User: The target is a Nudix hydrolase domain-containing protein from Bacillales.

Target sequence: MKHSGRVIILENDHVLLIKRTKKEQVYYVFPGGKAEAGETPEMTAIREAYEELGVQVELETCFFELDFNGVRQFYYLASITGGVLGTGTAEEFTTGEGTYELVWVHIPELGNHPVVPLEVVEKLVK

Starting binder: SLSENFLSVEARFKTKEGDFEDVTIYLKKVGDKYKIWTVYNEGGHEDEVLDALIKAGLNNTEFTLEEFLEVLKKNNIKILEVKN

Modelled complex:
Amino acid sequence: MKHSGRVIILENDHVLLIKRTKKEQVYYVFPGGKAEAGETPEMTAIREAYEELGVQVELETCFFELDFNGVRQFYYLASITGGVLGTGTAEEFTTGEGTYELVWVHIPELGNHPVVPLEVVEKLVK
Amino acid sequence: SLSENFLSVEARFKTKEGDFEDVTIYLKKVGDKYKIWTVYNEGGHEDEVLDALIKAGLNNTEFTLEEFLEVLKKNNIKILEVKN
């Protein structure tokens, strides 16, 4: 089964998201992506945090998992342990059909933004 | 709850390359109508679905659920699940 690993990084009642502007829509996703061959979801989340954010993370707990678009997705609460936030070198940021921005979103306001998936948002705002 | 303001539509479509992919379409409730909130697929190709919705005049507009479902059927996008 295909799987993905993503991180939930929280600071001061805000969550770190990636805002994607692509041709005809804007949406927000948690940092992360699809596993490479041989990766566990944890390994994926850590690798993607480095690639997309420029940071090293420690995973604390699996906050949520779900089947979404035929992919088993794992969402980990995580803390930054190294690196410099905003220095990610993910190819999507530089070759892009569209743009990526790192944004801190106030958790009570998550429902005002097109954040995917809504199930994770609903759990966070409770 | 957030889910009270949204309808989640899971669907399956055939990409231009001939593969089948799933897509999630979130619709925001606006009175008795809906607007497209997000069109997303973890595996990509969701722009093909969005393009079909735009061509049908649904992007940035309010529509009834019946109008939306008709557009999906016309474009051979198979509904798998609808959640309130």

Model: All structures and binding outcomes discussed here are computed predictions, not measurements.

User: The first trial is Lys78→Glu, in the binder's fourth strand, where the lysine has no steady target contact. What happens?

Model: Predicted binding is essentially unchanged. Glutamate makes no steady contact either, which probably explains why reversing the charge is tolerated. The starting binder remains the parent sequence, which only an improvement replaces.

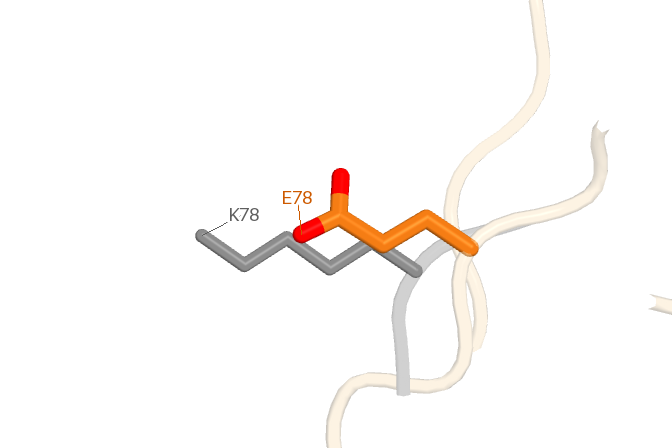
Lys78→Glu, with the old side chain gray and the new one orange; target residues, blue in other close-ups, are too distant to appear. Dashes in these pictures mark polar contacts in a single prediction; some don't hold up in repeat predictions, and the text doesn't count them.

User: What about Trp37→Val with Glu46→Asp? The third-strand tryptophan rests against target Asn112, His113 and Pro114, while the loop glutamate grazes target Lys22, Gln25 and Tyr27.

Model: The pair gives a predicted loss and is dropped. Val37 keeps only target Pro114, and Asp46 forms a salt bridge with target Lys22. Losing the broad indole surface may outweigh that bridge.

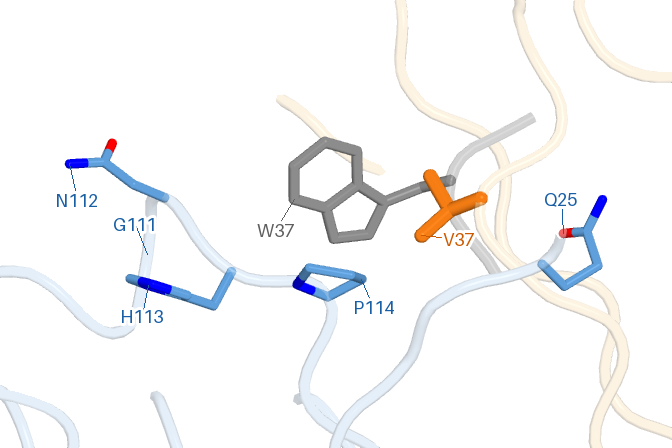
Trp37→Val beside target Asn112, His113 and Pro114.

User: How does Val23→Tyr fare? This second-strand valine just brushes target Asn69.

Model: It is predicted to diminish binding sharply and is discarded. Tyr23 only skims target Phe68, while binder Thr24 loses its packing there and binder Glu42 its backbone hydrogen bond to target Asn69. The bulky ring may displace its neighbors.

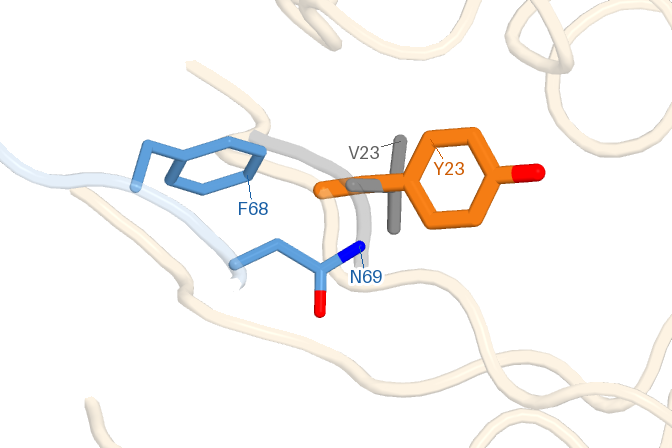
Val23→Tyr near target Phe68 and Asn69.

User: And Leu2→Met, in the N-terminal loop, where leucine touches target Gly111, Val121 and Val125?

Model: The predicted effect is neutral, so leucine stays. Methionine meets target Gly111, Val121 and Glu122, suggesting that either hydrophobic side chain suits this patch.

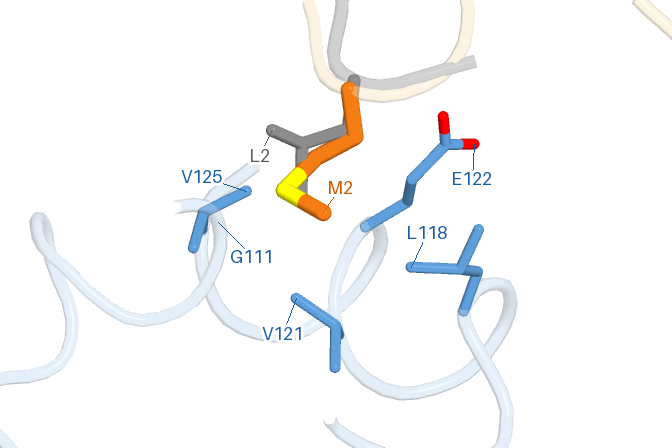
Leu2→Met among target Gly111, Val121, Glu122 and Val125.

User: Next is Glu42→Asn with Glu46→Arg. Loop residue Glu42 forms a salt bridge with target Arg6, hydrogen-bonds to its Asn69 and Gln73, and touches its Lys34 and Val71. Binder Glu46 makes only glancing contacts.

Model: A large predicted loss rules the pair out. Asn42 contacts target Lys34 and Gln73 but loses the salt bridge, and Arg46 lies against target Tyr27. Removing two negative charges and adding a positive one probably suits this basic surface poorly.

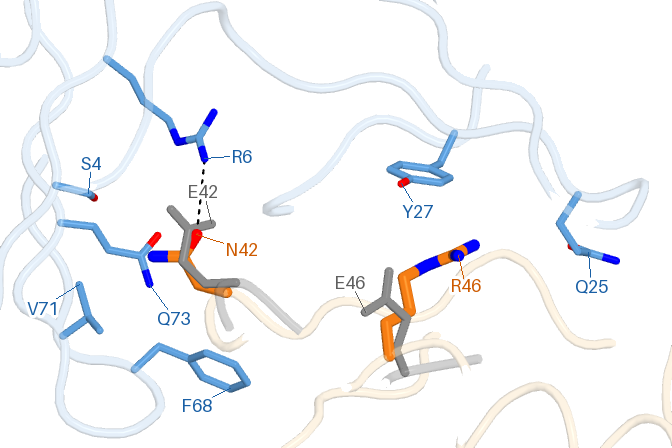
Glu42→Asn and Glu46→Arg with target Arg6, Tyr27 and Gln73.

User: What does Glu46→Leu do, given the glutamate's faint contacts with target Lys22, Gln25 and Tyr27?

Model: It is predicted to boost binding and enters the parent sequence. Leu46 settles against target Tyr27, whose ring plausibly prefers a nonpolar neighbor. Binder Thr38 and Tyr40 also gain hydrogen bonds, to the target's Val26 backbone and Arg6 respectively.

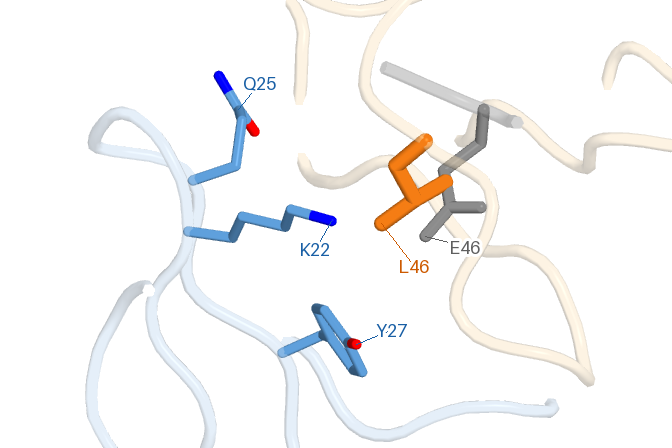
Glu46→Leu beside target Lys22, Gln25 and Tyr27.

User: Consider Glu42→Ala with Asp47→Gly. Glu42 pairs with target Arg6, and Asp47, in the binder's helix, with target Lys22 and Lys23.

Model: The predicted effect is strongly negative, and neither is kept. The binder cannot be placed reliably, so its new contacts are unknown. Removing both salt-bridging groups is a likely cause, and glycine may also weaken the helix.

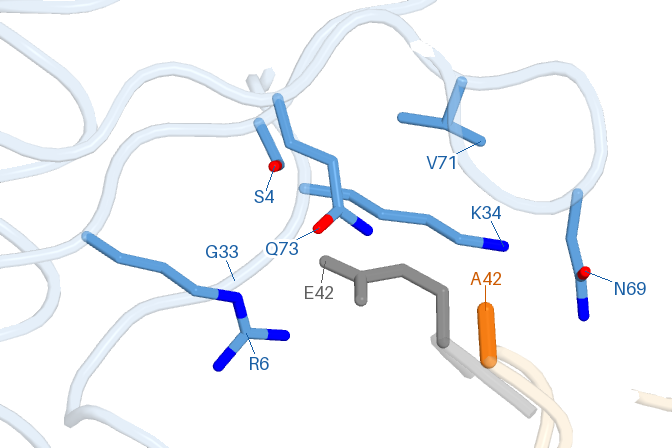
Glu42→Ala with target Ser4, Arg6, Lys34 and Gln73.

User: What of Glu10→Leu with Glu42→Trp? First-strand Glu10 hardly reaches target Phe68 and Asn69, while Glu42 bonds with target Ser4, Arg6, Asn69 and Gln73.

Model: They are predicted to destabilize the complex greatly and are dropped. Leu10 has no steady contact, and Trp42 leans on target Lys34 and Val71 without those polar bonds. Bulk seems a poor replacement for the carboxylate, though neither substitution is isolated.

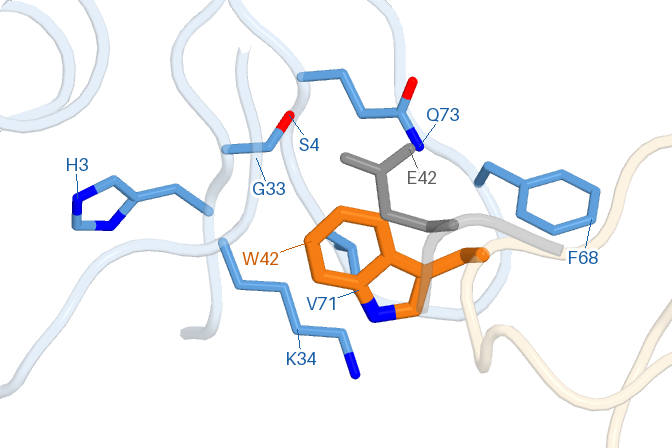
Glu42→Trp near target Lys34, Val71 and Gln73.

User: And Thr24→Ser with Leu46→Ile? Second-strand Thr24 touches target Phe68 and hydrogen-bonds to target Asn69; Leu46 touches target Tyr27.

Model: This trial brings a large predicted loss, leaving the parent sequence unchanged. Both new residues keep their aromatic partners, but Ser24 lacks the hydrogen bond, and binder Tyr26 loses its own to the target's Leu118 backbone. Altered branching at either position may shift the fit.

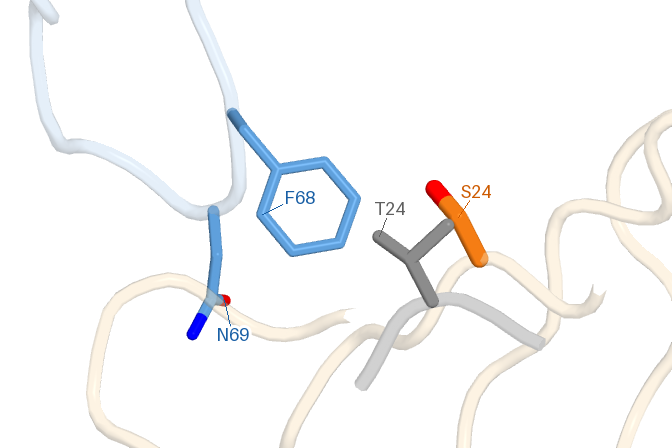
Thr24→Ser beside target Phe68 and Asn69.

User: What follows from Tyr40→Pro? This third-strand tyrosine hydrogen-bonds to target Arg6 and Asn69 and nestles among target Tyr27, Val29, Phe68 and Val116.

Model: Proline is predicted to diminish binding severely and is rejected. It retains only target Tyr27 and Val116. It probably underfills the site and, lacking a backbone NH, may distort the strand.

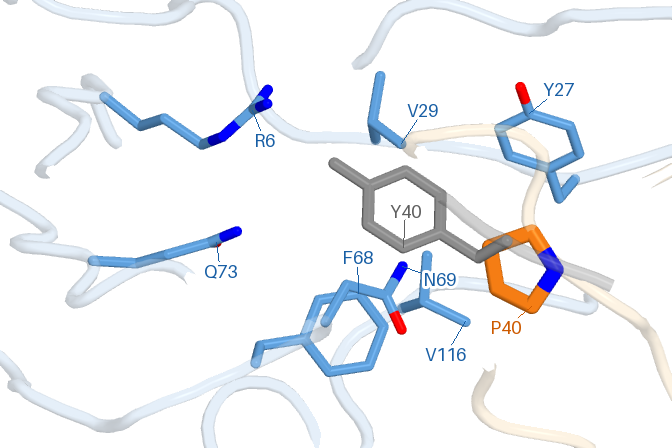
Tyr40→Pro among target Arg6, Tyr27, Phe68 and Val116.

User: How about Phe6→Asn, in the first strand, where the ring touches target Leu118?

Model: Predicted binding holds about level, and phenylalanine stays. Asn6 has no steady partner, so that contact may be dispensable, or offset by new ones between binder Tyr40 and target Gln73 and Pro117.

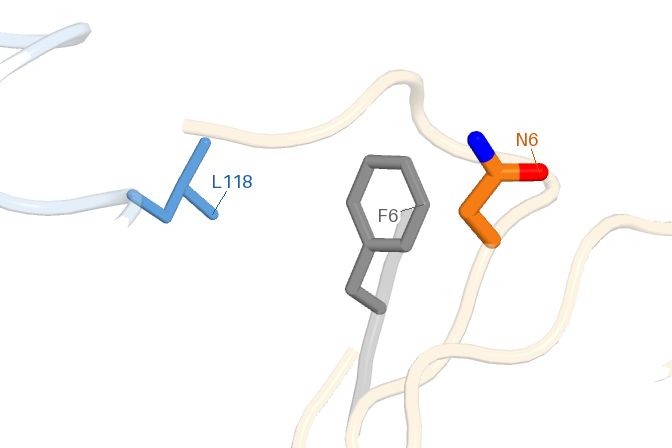
Phe6→Asn near target Leu118.

User: What happens with Glu42→Gln alone, at the salt bridge to target Arg6?

Model: The predicted effect is negative, so glutamate remains. Gln42 hydrogen-bonds to target Ser4 and Arg6 but cannot form the salt bridge. Since the two side chains are similar in size, the charge itself probably matters.

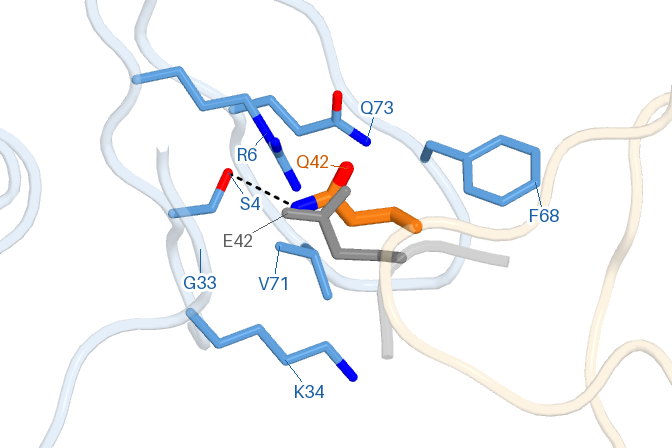
Glu42→Gln with target Ser4, Arg6, Phe68 and Gln73.

User: Next is Trp37→Val with Thr38→Leu. Trp37 covers target Asn112 through Pro114; its strand neighbor Thr38 bonds to the target's Val26 backbone and touches its Tyr27 and Pro114.

Model: Together they are predicted to destabilize the complex markedly and are discarded. Val37 merely grazes target Gln25 and Pro114, while Leu38 meets target Gln25 and Tyr27. Leaving the target loop around Pro114 largely uncovered is a plausible cause.

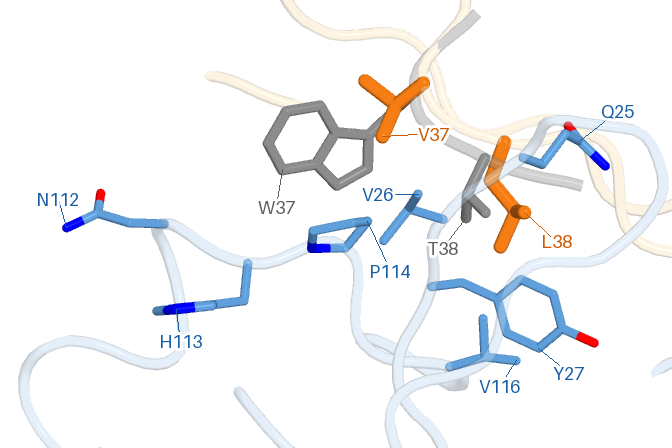
Thr38→Leu and Trp37→Val with target Gln25, Tyr27, His113 and Pro114.

User: And Thr38→Val with Gly43→Asp? Thr38 contacts target Val26, Tyr27 and Pro114, and the loop glycine scarcely reaches target Lys34.

Model: This is a predicted gain, and both join the parent sequence. Val38 gives up the hydrogen bond but fits against target Tyr27, Pro114 and Val116, while Asp43 forms a salt bridge with target Lys34. Nonpolar packing, charge pairing or both could be responsible.

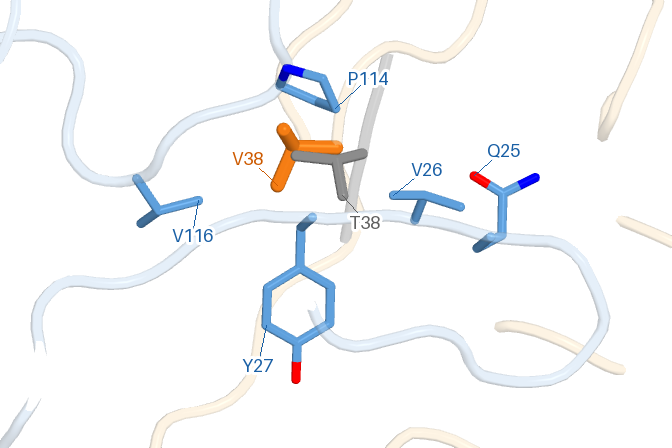
Thr38→Val among target Tyr27, Pro114 and Val116.

User: What does Asp22→Ser do? This second-strand aspartate lies against target Asn69.

Model: There is no appreciable predicted change, so aspartate stays. Ser22 keeps the contact and adds a backbone hydrogen bond to target Asn69, apparently with little net benefit.

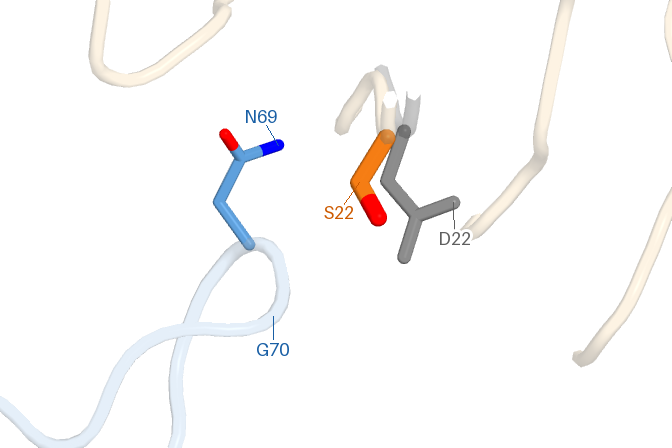
Asp22→Ser beside target Asn69 and Gly70.

User: And Asp22→Leu, at that same contact with target Asn69?

Model: Leucine is predicted to stabilize the complex and is carried forward, although binder Leu46 loses its packing against target Tyr27. Leu22 makes the same contacts as serine, so these alone don't explain the gain. Its larger nonpolar surface may help.

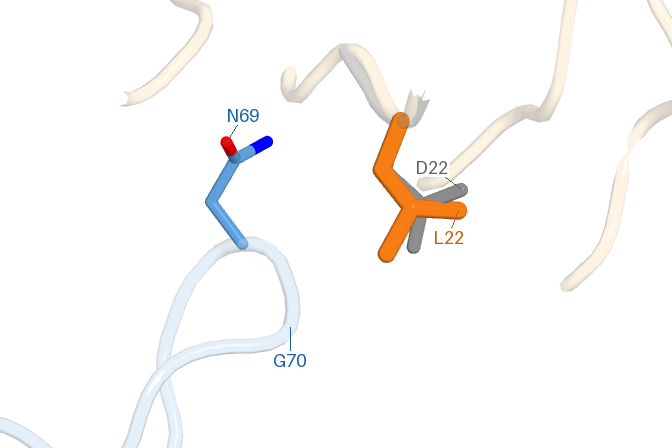
Asp22→Leu beside target Asn69 and Gly70.

User: What about Tyr40→Glu with Asp51→Tyr? Tyr40 bonds to target Arg6 amid target Tyr27, Val29, Phe68 and Val116, and helical Asp51 forms a salt bridge with target Lys23.

Model: The predicted loss is large, and neither is kept. Glu40 no longer engages target Arg6 or Val29, and Tyr51 only brushes target Lys23. Losing the aromatic ring at 40, the salt bridge at 51, or both could account for it.

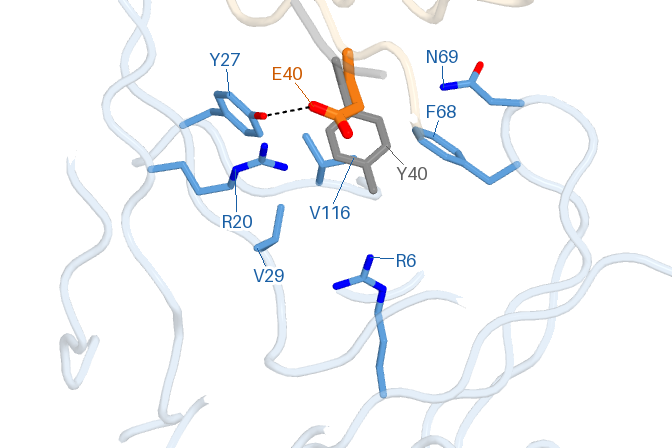
Tyr40→Glu among target Arg6, Tyr27, Val29 and Phe68.

User: Which design is best overall?

Model: The one carrying Asp22→Leu, Thr38→Val, Gly43→Asp and Glu46→Leu. It shows a large predicted gain over the start, with a confidently modelled interface.

Final binder: SLSENFLSVEARFKTKEGDFELVTIYLKKVGDKYKIWVVYNEDGHLDEVLDALIKAGLNNTEFTLEEFLEVLKKNNIKILEVKN

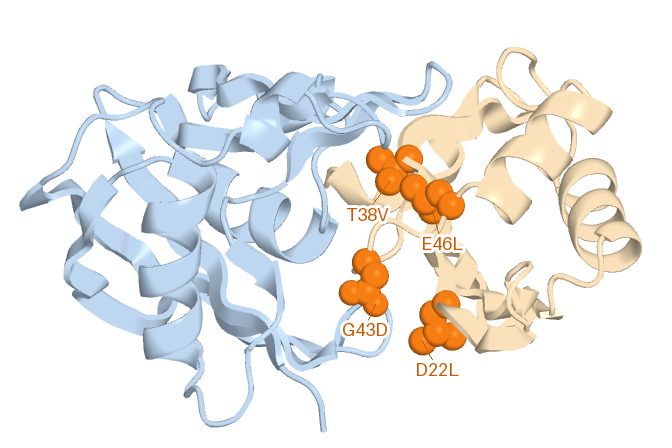
The final complex, with the target pale blue, the binder pale orange and the changed side chains as orange spheres.

User: What does this target want from a binder?

Model: The predictions favor an aromatic and nonpolar strand surface bordered by acidic residues. Binder Tyr40 fills the site formed by target Tyr27, Val29, Phe68 and Val116. Around it, binder Tyr26 covers target Leu118, binder Trp37 and the compact Val38 meet the target's Pro114 loop, and binder Thr24 engages target Phe68 and Asn69. Leucine is favored at binder positions 22 and 46, for less certain reasons.

For charge, they favor glutamate at binder position 42, facing target Arg6, and aspartates at 43, 47 and 51, facing the target's lysines. Binder positions 2, 6 and 78 tolerate the substitutions tried. The predictions argue against neutralizing the binder's salt-bridging residues, replacing its rings at 37 and 40, placing a bulky ring at 23, or combining serine at 24 with isoleucine at 46.